A methionine on one helix of the target, a hydrogenase maturation protease from sulfur-oxidizing symbionts, marks the site studied here. Charged residues flank it, and a second helix and a phenylalanine-bearing loop complete the surface. The structures described below, and every judgment that a change strengthens, weakens or preserves binding, are computed rather than measured.

The target sequence is MPPILLIGYGNLARGDDALGPLLLDRIRPWIKQQGLPVDLLQEHQLQAELIMDLRERDLVIFIDASVGINSAIDFRRVEPEDNSSFTTHAVSPGTLLKTCINLYAEAPADTYVLSIRGYDFSLGEALSQQAAENLVAAIEFLKKHLNKRITETTGKPA

The starting design, a 65-residue minibinder, is SAAEIERRGEELLRQFIRFVFSGKGTVAEVKAWYNRALAQPLSDDIRRRFELVLQYYLENPELFQ

Predicted structure:
Amino acid sequence: MPPILLIGYGNLARGDDALGPLLLDRIRPWIKQQGLPVDLLQEHQLQAELIMDLRERDLVIFIDASVGINSAIDFRRVEPEDNSSFTTHAVSPGTLLKTCINLYAEAPADTYVLSIRGYDFSLGEALSQQAAENLVAAIEFLKKHLNKRITETTGKPA
Amino acid sequence: SAAEIERRGEELLRQFIRFVFSGKGTVAEVKAWYNRALAQPLSDDIRRRFELVLQYYLENPELFQ
């Protein structure tokens, strides 16, 4: 199993909510060309069974759209998050991480969210111009992050 | 083959986790699903993971209401 997992999630039919899945589509050729040990999962939304995919990973990056950030992108560590009920609350990166710890007493060594600023989430809309620019910034950031991570673990530039 | 058993076991476990965390099953239905799954050829790792999910469900009823 590849030690690095990227999970891009969002609704492809809802404008800028497509940013997470679209980042995966855009970065996939580069990952293959570089032969990087990275697994890619595209999800409409996060679901509890994804804890099976978090197991035995060194790095997991969740990638989504956000309206709550003032920059083009935000990159932050995921903290384990308690959930009051799985049947009444949406699954988040934090609740997945907590569930993985609670069930298996283990978690990925490092877990992050890469949020990409979105603007228009209307049904049937294409990616907004500003979101498309932010997507480019996110791709450049993620390529640099992965190159640095792989260099640090192998001693070889990617 | 062992690879096919592992792949089927992983699929069964995903379905079980999805059912359990949906909150749509009664305790009896969750236990019945668990018992049917453990009647299948499963690796020791997959069997242990089924056991951990059922234990978590039974020990935390407030999370699945």

The binder meets the target through helix 1, helix 3 and its C-terminal loop. Each step changes the working design, the best so far, and is compared with it.

## Step 1: Positions 11 and 28

With E11R+A28E installed, the design is predicted to be a superior binder. Neither position, in helices 1 and 2 respectively, steadily touches the target before or after, so contacts do not explain the gain. Both changes are carried forward.

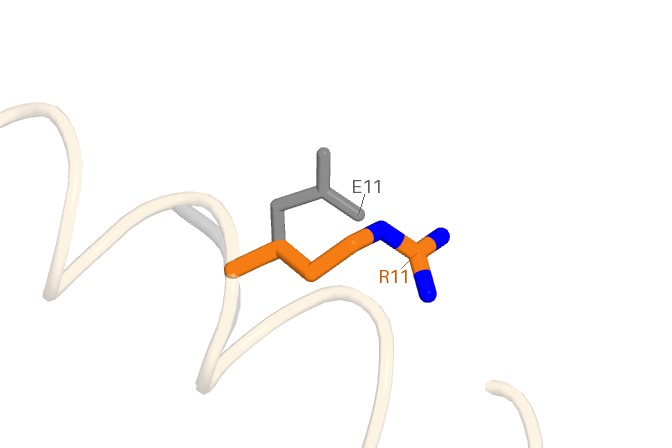
E11R, with the old side chain gray and the new one orange; target residues, blue in these close-ups, are too distant to appear. In every panel, a dashed line is a polar contact in that particular model; the description keeps to bonds found in a majority of the models.

## Step 2: Positions 56 and 63

The complex bearing Y56L+L63M is predicted to be looser. In helix 3, leucine retains Tyr56's packing against the target's Phe86 and Leu103 but loses Asn102, to which the tyrosine hydrogen-bonds. Met63 preserves the loop's contacts, including a backbone hydrogen bond with Phe86. Position 56 is the likelier cause, though neither change is isolated.

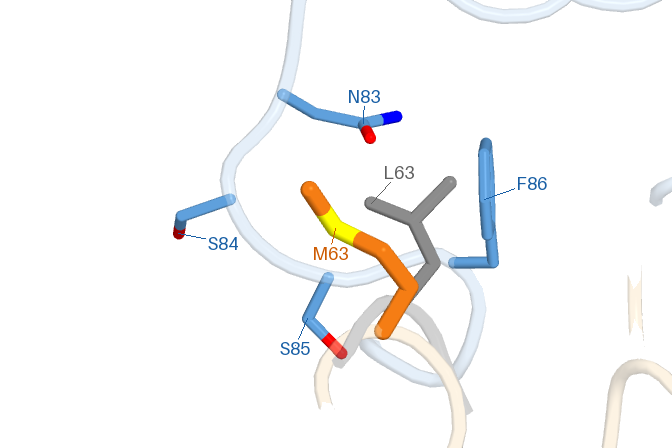
L63M beside the target's Ser84, Ser85 and Phe86.

## Step 3: Positions 45 and 56

For the D45N+Y56R variant, predicted binding is far worse, and no reliable complex emerges. Asparagine lacks the charge for Asp45's salt bridge to the target's Arg55, while arginine replaces a ring with a flexible cation beside the target's hydrophobic Phe86 and Leu103. Either could contribute.

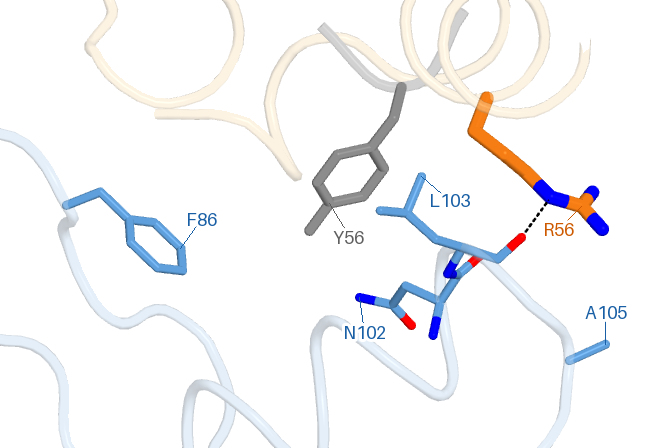
Y56R with the target's Phe86, Asn102 and Leu103.

## Step 4: Positions 13 and 62

L13A+E62A is expected to give an inferior binder. Ala13 still meets the target's Met52, and loop position 62 still only grazes its Ser84 and Ser85. Alanine may cover the methionine less fully than leucine, but the contacts leave the cause open.

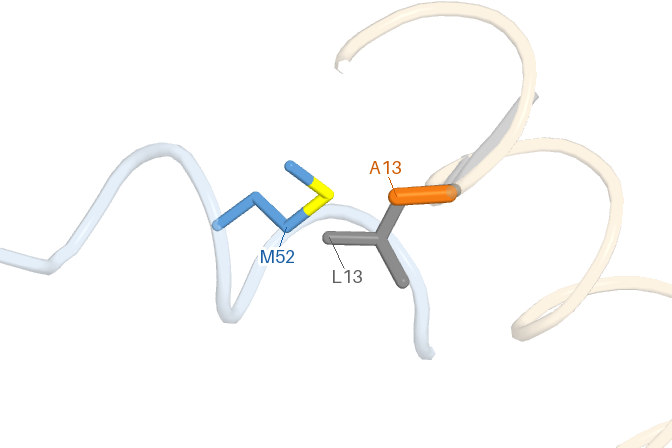
L13A next to the target's Met52.

## Step 5: Position 10

With E10D, the modelled complex is tighter. The shorter acid in helix 1 largely withdraws from the target's Met52. Meanwhile, the binder's Arg49 gains packing on Met52 and a backbone hydrogen bond to Tyr104, and its Phe21 reaches Leu103. Moving a charged group away from the methionine may let the helices settle better. Asp10 joins the working design.

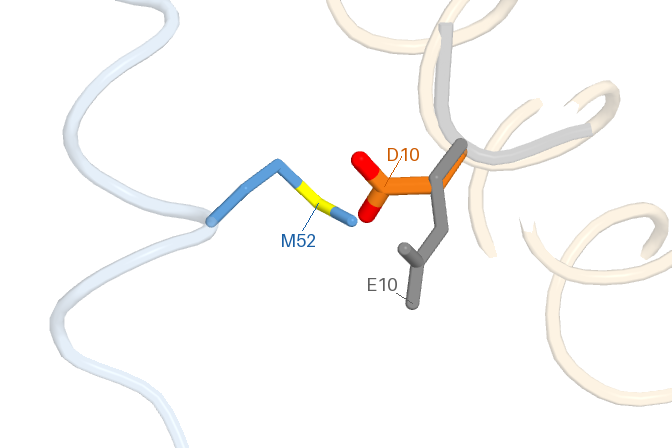
E10D next to the target's Met52.

## Step 6: Positions 18 and 21

The R18K+F21I variant is computed to bind far worse, with no dependable placement on the target. In the working design's helix 1, Arg18 forms a salt bridge with the target's Glu49, and Phe21 lies among its Ala48, Phe86, Thr99 and Leu103. Both replacements are shorter, and their effects cannot be separated here.

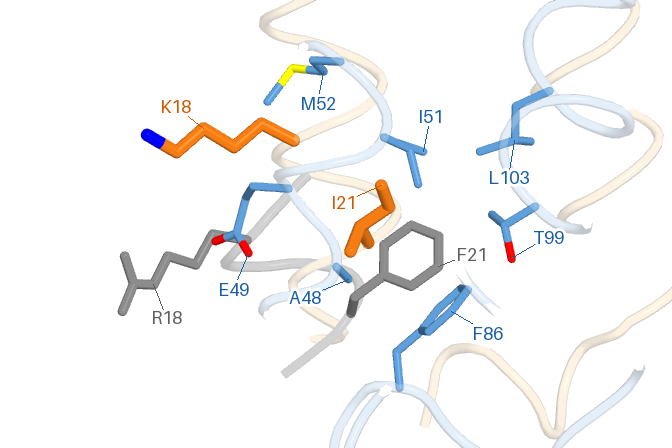
R18K+F21I with target residues including Ala48, Glu49, Phe86 and Leu103.

## Step 7: Positions 18 and 62

Installing R18K+E62K yields an inferior predicted binder. Lys18 touches the target's Glu49 but loses the salt bridge and the packing on Gln47, while position 62 remains peripheral. The binder's Arg14, Phe21 and Arg49 each lose a contact too. Arginine's longer reach and broad charged head may suit Glu49 better, although the charge reversal at 62 could also matter.

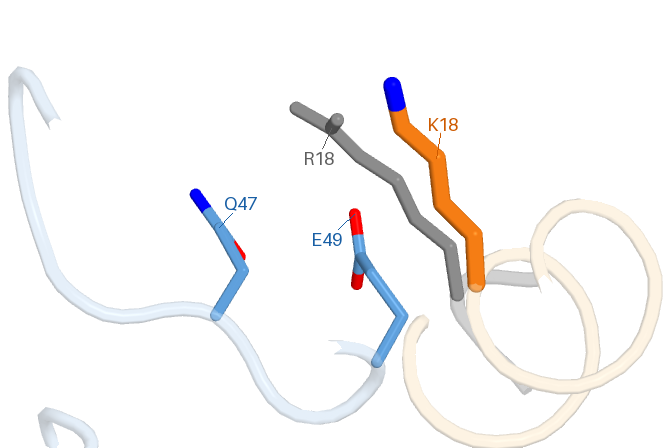
R18K with the target's Gln47 and Glu49.

## Step 8: Positions 21 and 62

The complex bearing F21I+E62Q is predicted to be far looser and cannot be modelled with confidence. Glu62 has little contact to lose, and both variants containing Ile21 lack a reliable fit, which implicates F21I. A β-branched side chain probably fits poorly where the flat ring lies between the target's Ala48 and Phe86.

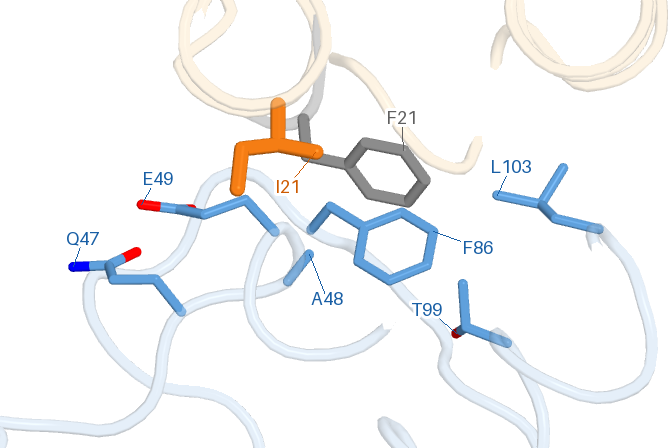
F21I among the target's Ala48, Phe86, Thr99 and Leu103.

## Step 9: Position 17

For I17L, the interface is predicted to bind worse. Leucine in helix 1 keeps the target's Glu49, Ile51 and Met52 but loses Ala48. The binder's Arg18 and Arg49 also shed contacts, while Asp10 moves onto Met52. Since the two side chains are isomers, shape appears to matter here.

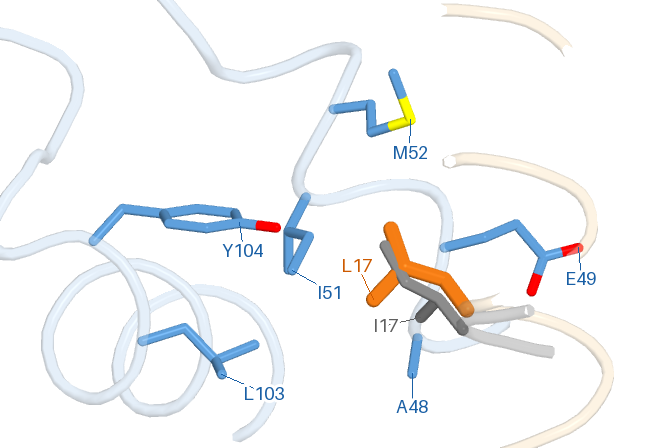
I17L with the target's Ala48, Glu49, Ile51 and Met52.

## Step 10: Positions 49 and 53

With R49K+V53P, the design is expected to be a far inferior binder. Lys49 stays on the target's Tyr104 and near the like charge of Arg55, but loses packing on Met52 and Arg55 and a salt bridge to Glu106. The binder's Asp45 loses its salt bridge too. Pro53 packs against the target's Leu103, yet lacks an amide hydrogen and may distort helix 3.

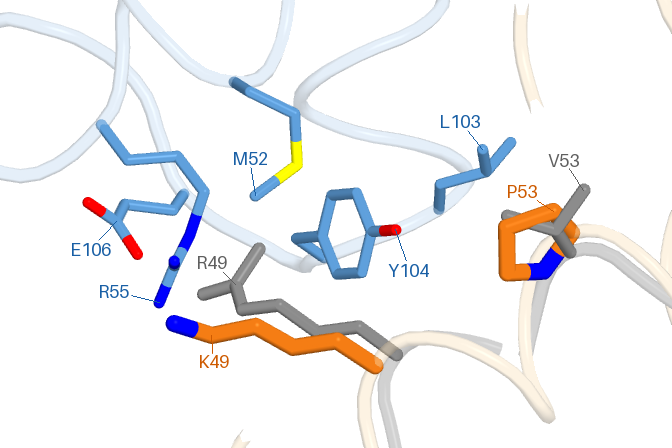
R49K+V53P with the target's Arg55, Leu103, Tyr104 and Glu106.

## Step 11: Position 23

G23A gives a looser modelled complex. In the loop after helix 1, glycine only brushes the target's Thr87, whereas alanine packs against Phe86 and Thr87. However, the binder's Tyr56 loses Phe86, and its Arg49 loses Met52 and the hydrogen bond to Tyr104. The added methyl may shift the binder or strain the turn.

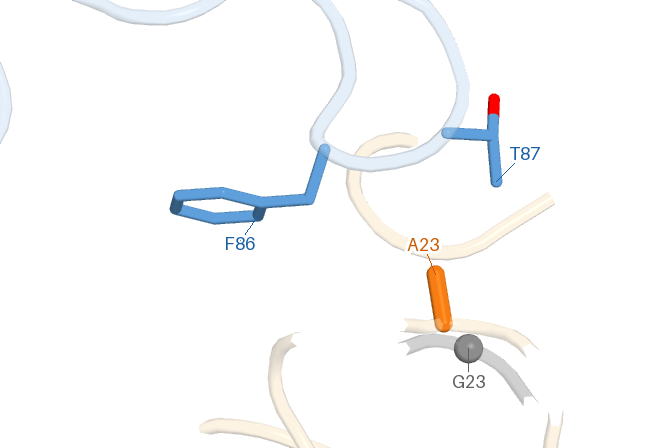
G23A beside the target's Phe86 and Thr87.

## Step 12: Positions 31 and 49

The K31E+R49Q variant is predicted to bind better. Position 31, in helix 2, makes no steady target contact. Gln49 gives up the target's Met52 and Glu106 but still packs on Arg55 and Tyr104 and hydrogen-bonds to the latter. The binder's Leu52 and Val53 now pack on Leu103, although Phe21 leaves it. Relief of repulsion with Arg55 is a plausible explanation, but K31E may contribute. Both changes are kept.

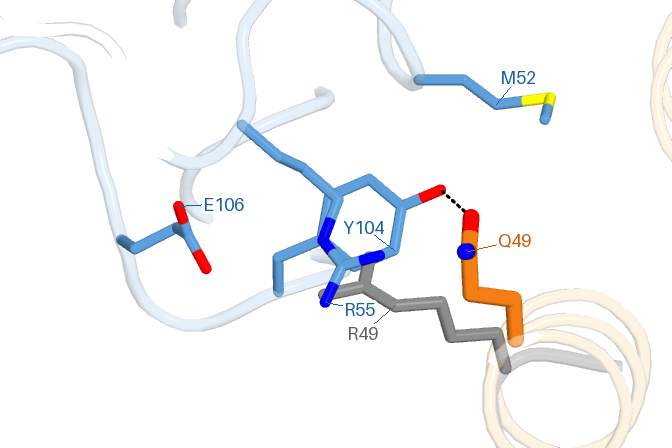
R49Q with the target's Met52, Arg55, Tyr104 and Glu106.

## Step 13: Position 45

With D45N alone, the design is predicted to be a roughly equivalent binder, and Asp45 stays. The salt bridge to the target's Arg55 fades to a marginal contact, and the binder's Leu52 leaves Leu103. The bridge thus seems to add little. This points toward Y56R in step 3, although that variant still carried Arg49.

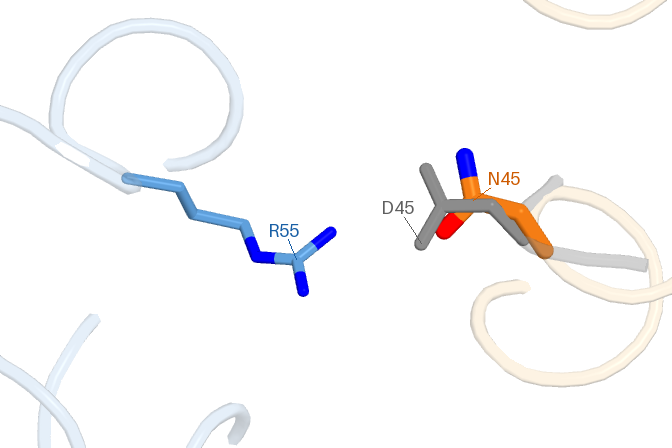
D45N beside the target's Arg55.

## Step 14: Positions 17 and 56

The computed complex with I17K+Y56T is far looser, and its arrangement is uncertain. Lysine brings charge to a position packed against the target's Ala48 and Met52, while threonine is probably too short to span its Phe86, Asn102 and Leu103 as tyrosine does. Either change may be responsible.

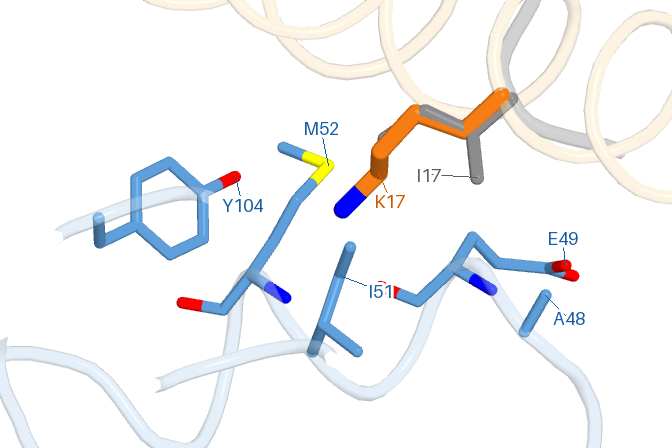
I17K, laid onto the earlier design's pose, with the target's Ala48, Glu49 and Met52.

## Step 15: Positions 21 and 23

For F21N+G23Y, predicted binding is worse. Asn21 keeps the target's Ala48 and Phe86 and trades Thr99 for Thr87, while Tyr23 finds no steady partner. The binder's Leu63 loses its packing and backbone hydrogen bond with Phe86. A complex still forms in the model, so the ring at 21 seems helpful rather than indispensable, and losing the glycine may share the blame.

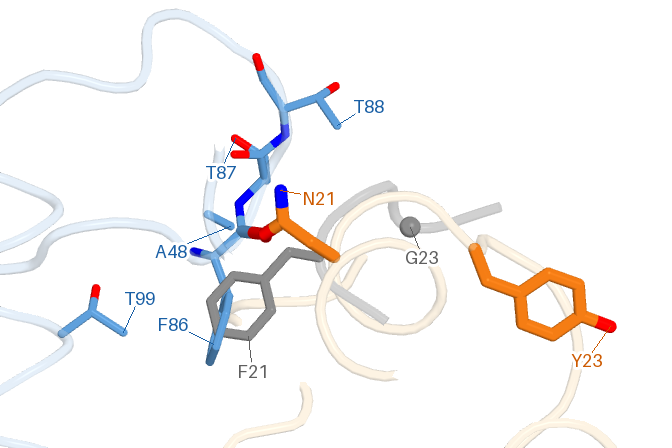
F21N+G23Y with the target's Ala48, Phe86, Thr87 and Thr99.

## Step 16: Positions 14 and 22

R14Y+S22E is expected to make a far inferior binder. In helix 1, Tyr14 still packs on the target's Glu49 and Met52, but a hydrogen bond replaces the salt bridge to Asp53. Glu22, like serine, only skims Thr87, and the binder's Arg18 loses Gln47. Removing a positive charge and adding a negative one may be costly near this acidic stretch.

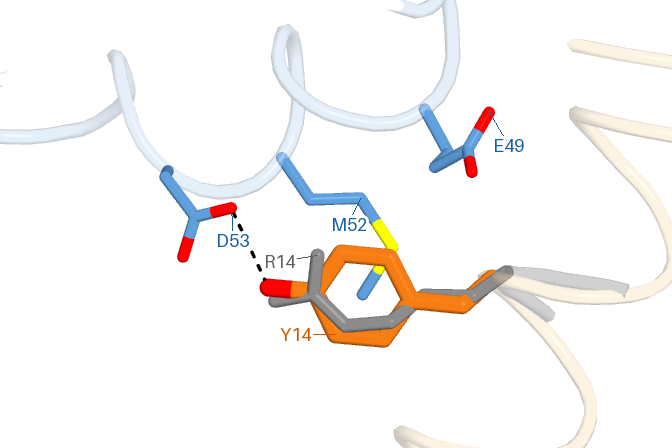
R14Y with the target's Glu49, Met52 and Asp53.

## What the target asks of a binder

The best design is that of step 12, which carries E10D+E11R+A28E+K31E+R49Q. It is predicted to bind far better than the start, with a confidently modelled interface.

Its sequence is SAAEIERRGDRLLRQFIRFVFSGKGTVEEVEAWYNRALAQPLSDDIRRQFELVLQYYLENPELFQ

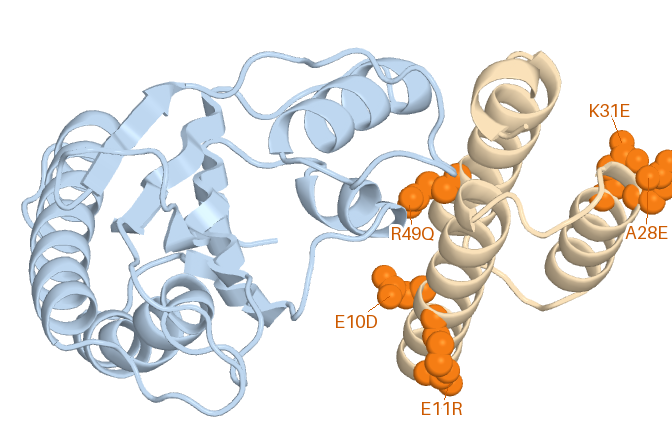
The final complex, with the target pale blue, the binder pale orange and side chains that differ from the start as orange spheres.

In helix 1, the predictions favor Leu13 and especially Ile17 against the target's Met52, a short acid at 10, and arginines at 14 and 18 facing the target's Asp53 and Glu49. The target's Phe86 is best served by the binder's Phe21, Tyr56, Leu63 and Phe64, with Tyr56 also hydrogen-bonding to Asn102 and Leu63 pairing with the target's backbone. In helix 3, Leu52 and Val53 cover the target's Leu103, neutral Gln49 suits its Arg55 and Tyr104, and position 45 accepts aspartate or asparagine.

The predictions disfavor leucine at 17 and even a methyl side chain at 23. With less certainty, because these changes come in pairs, they also argue against isoleucine at 21, lysine at 17, proline at 53, and replacing Tyr56 or either of the arginines at 14 and 18.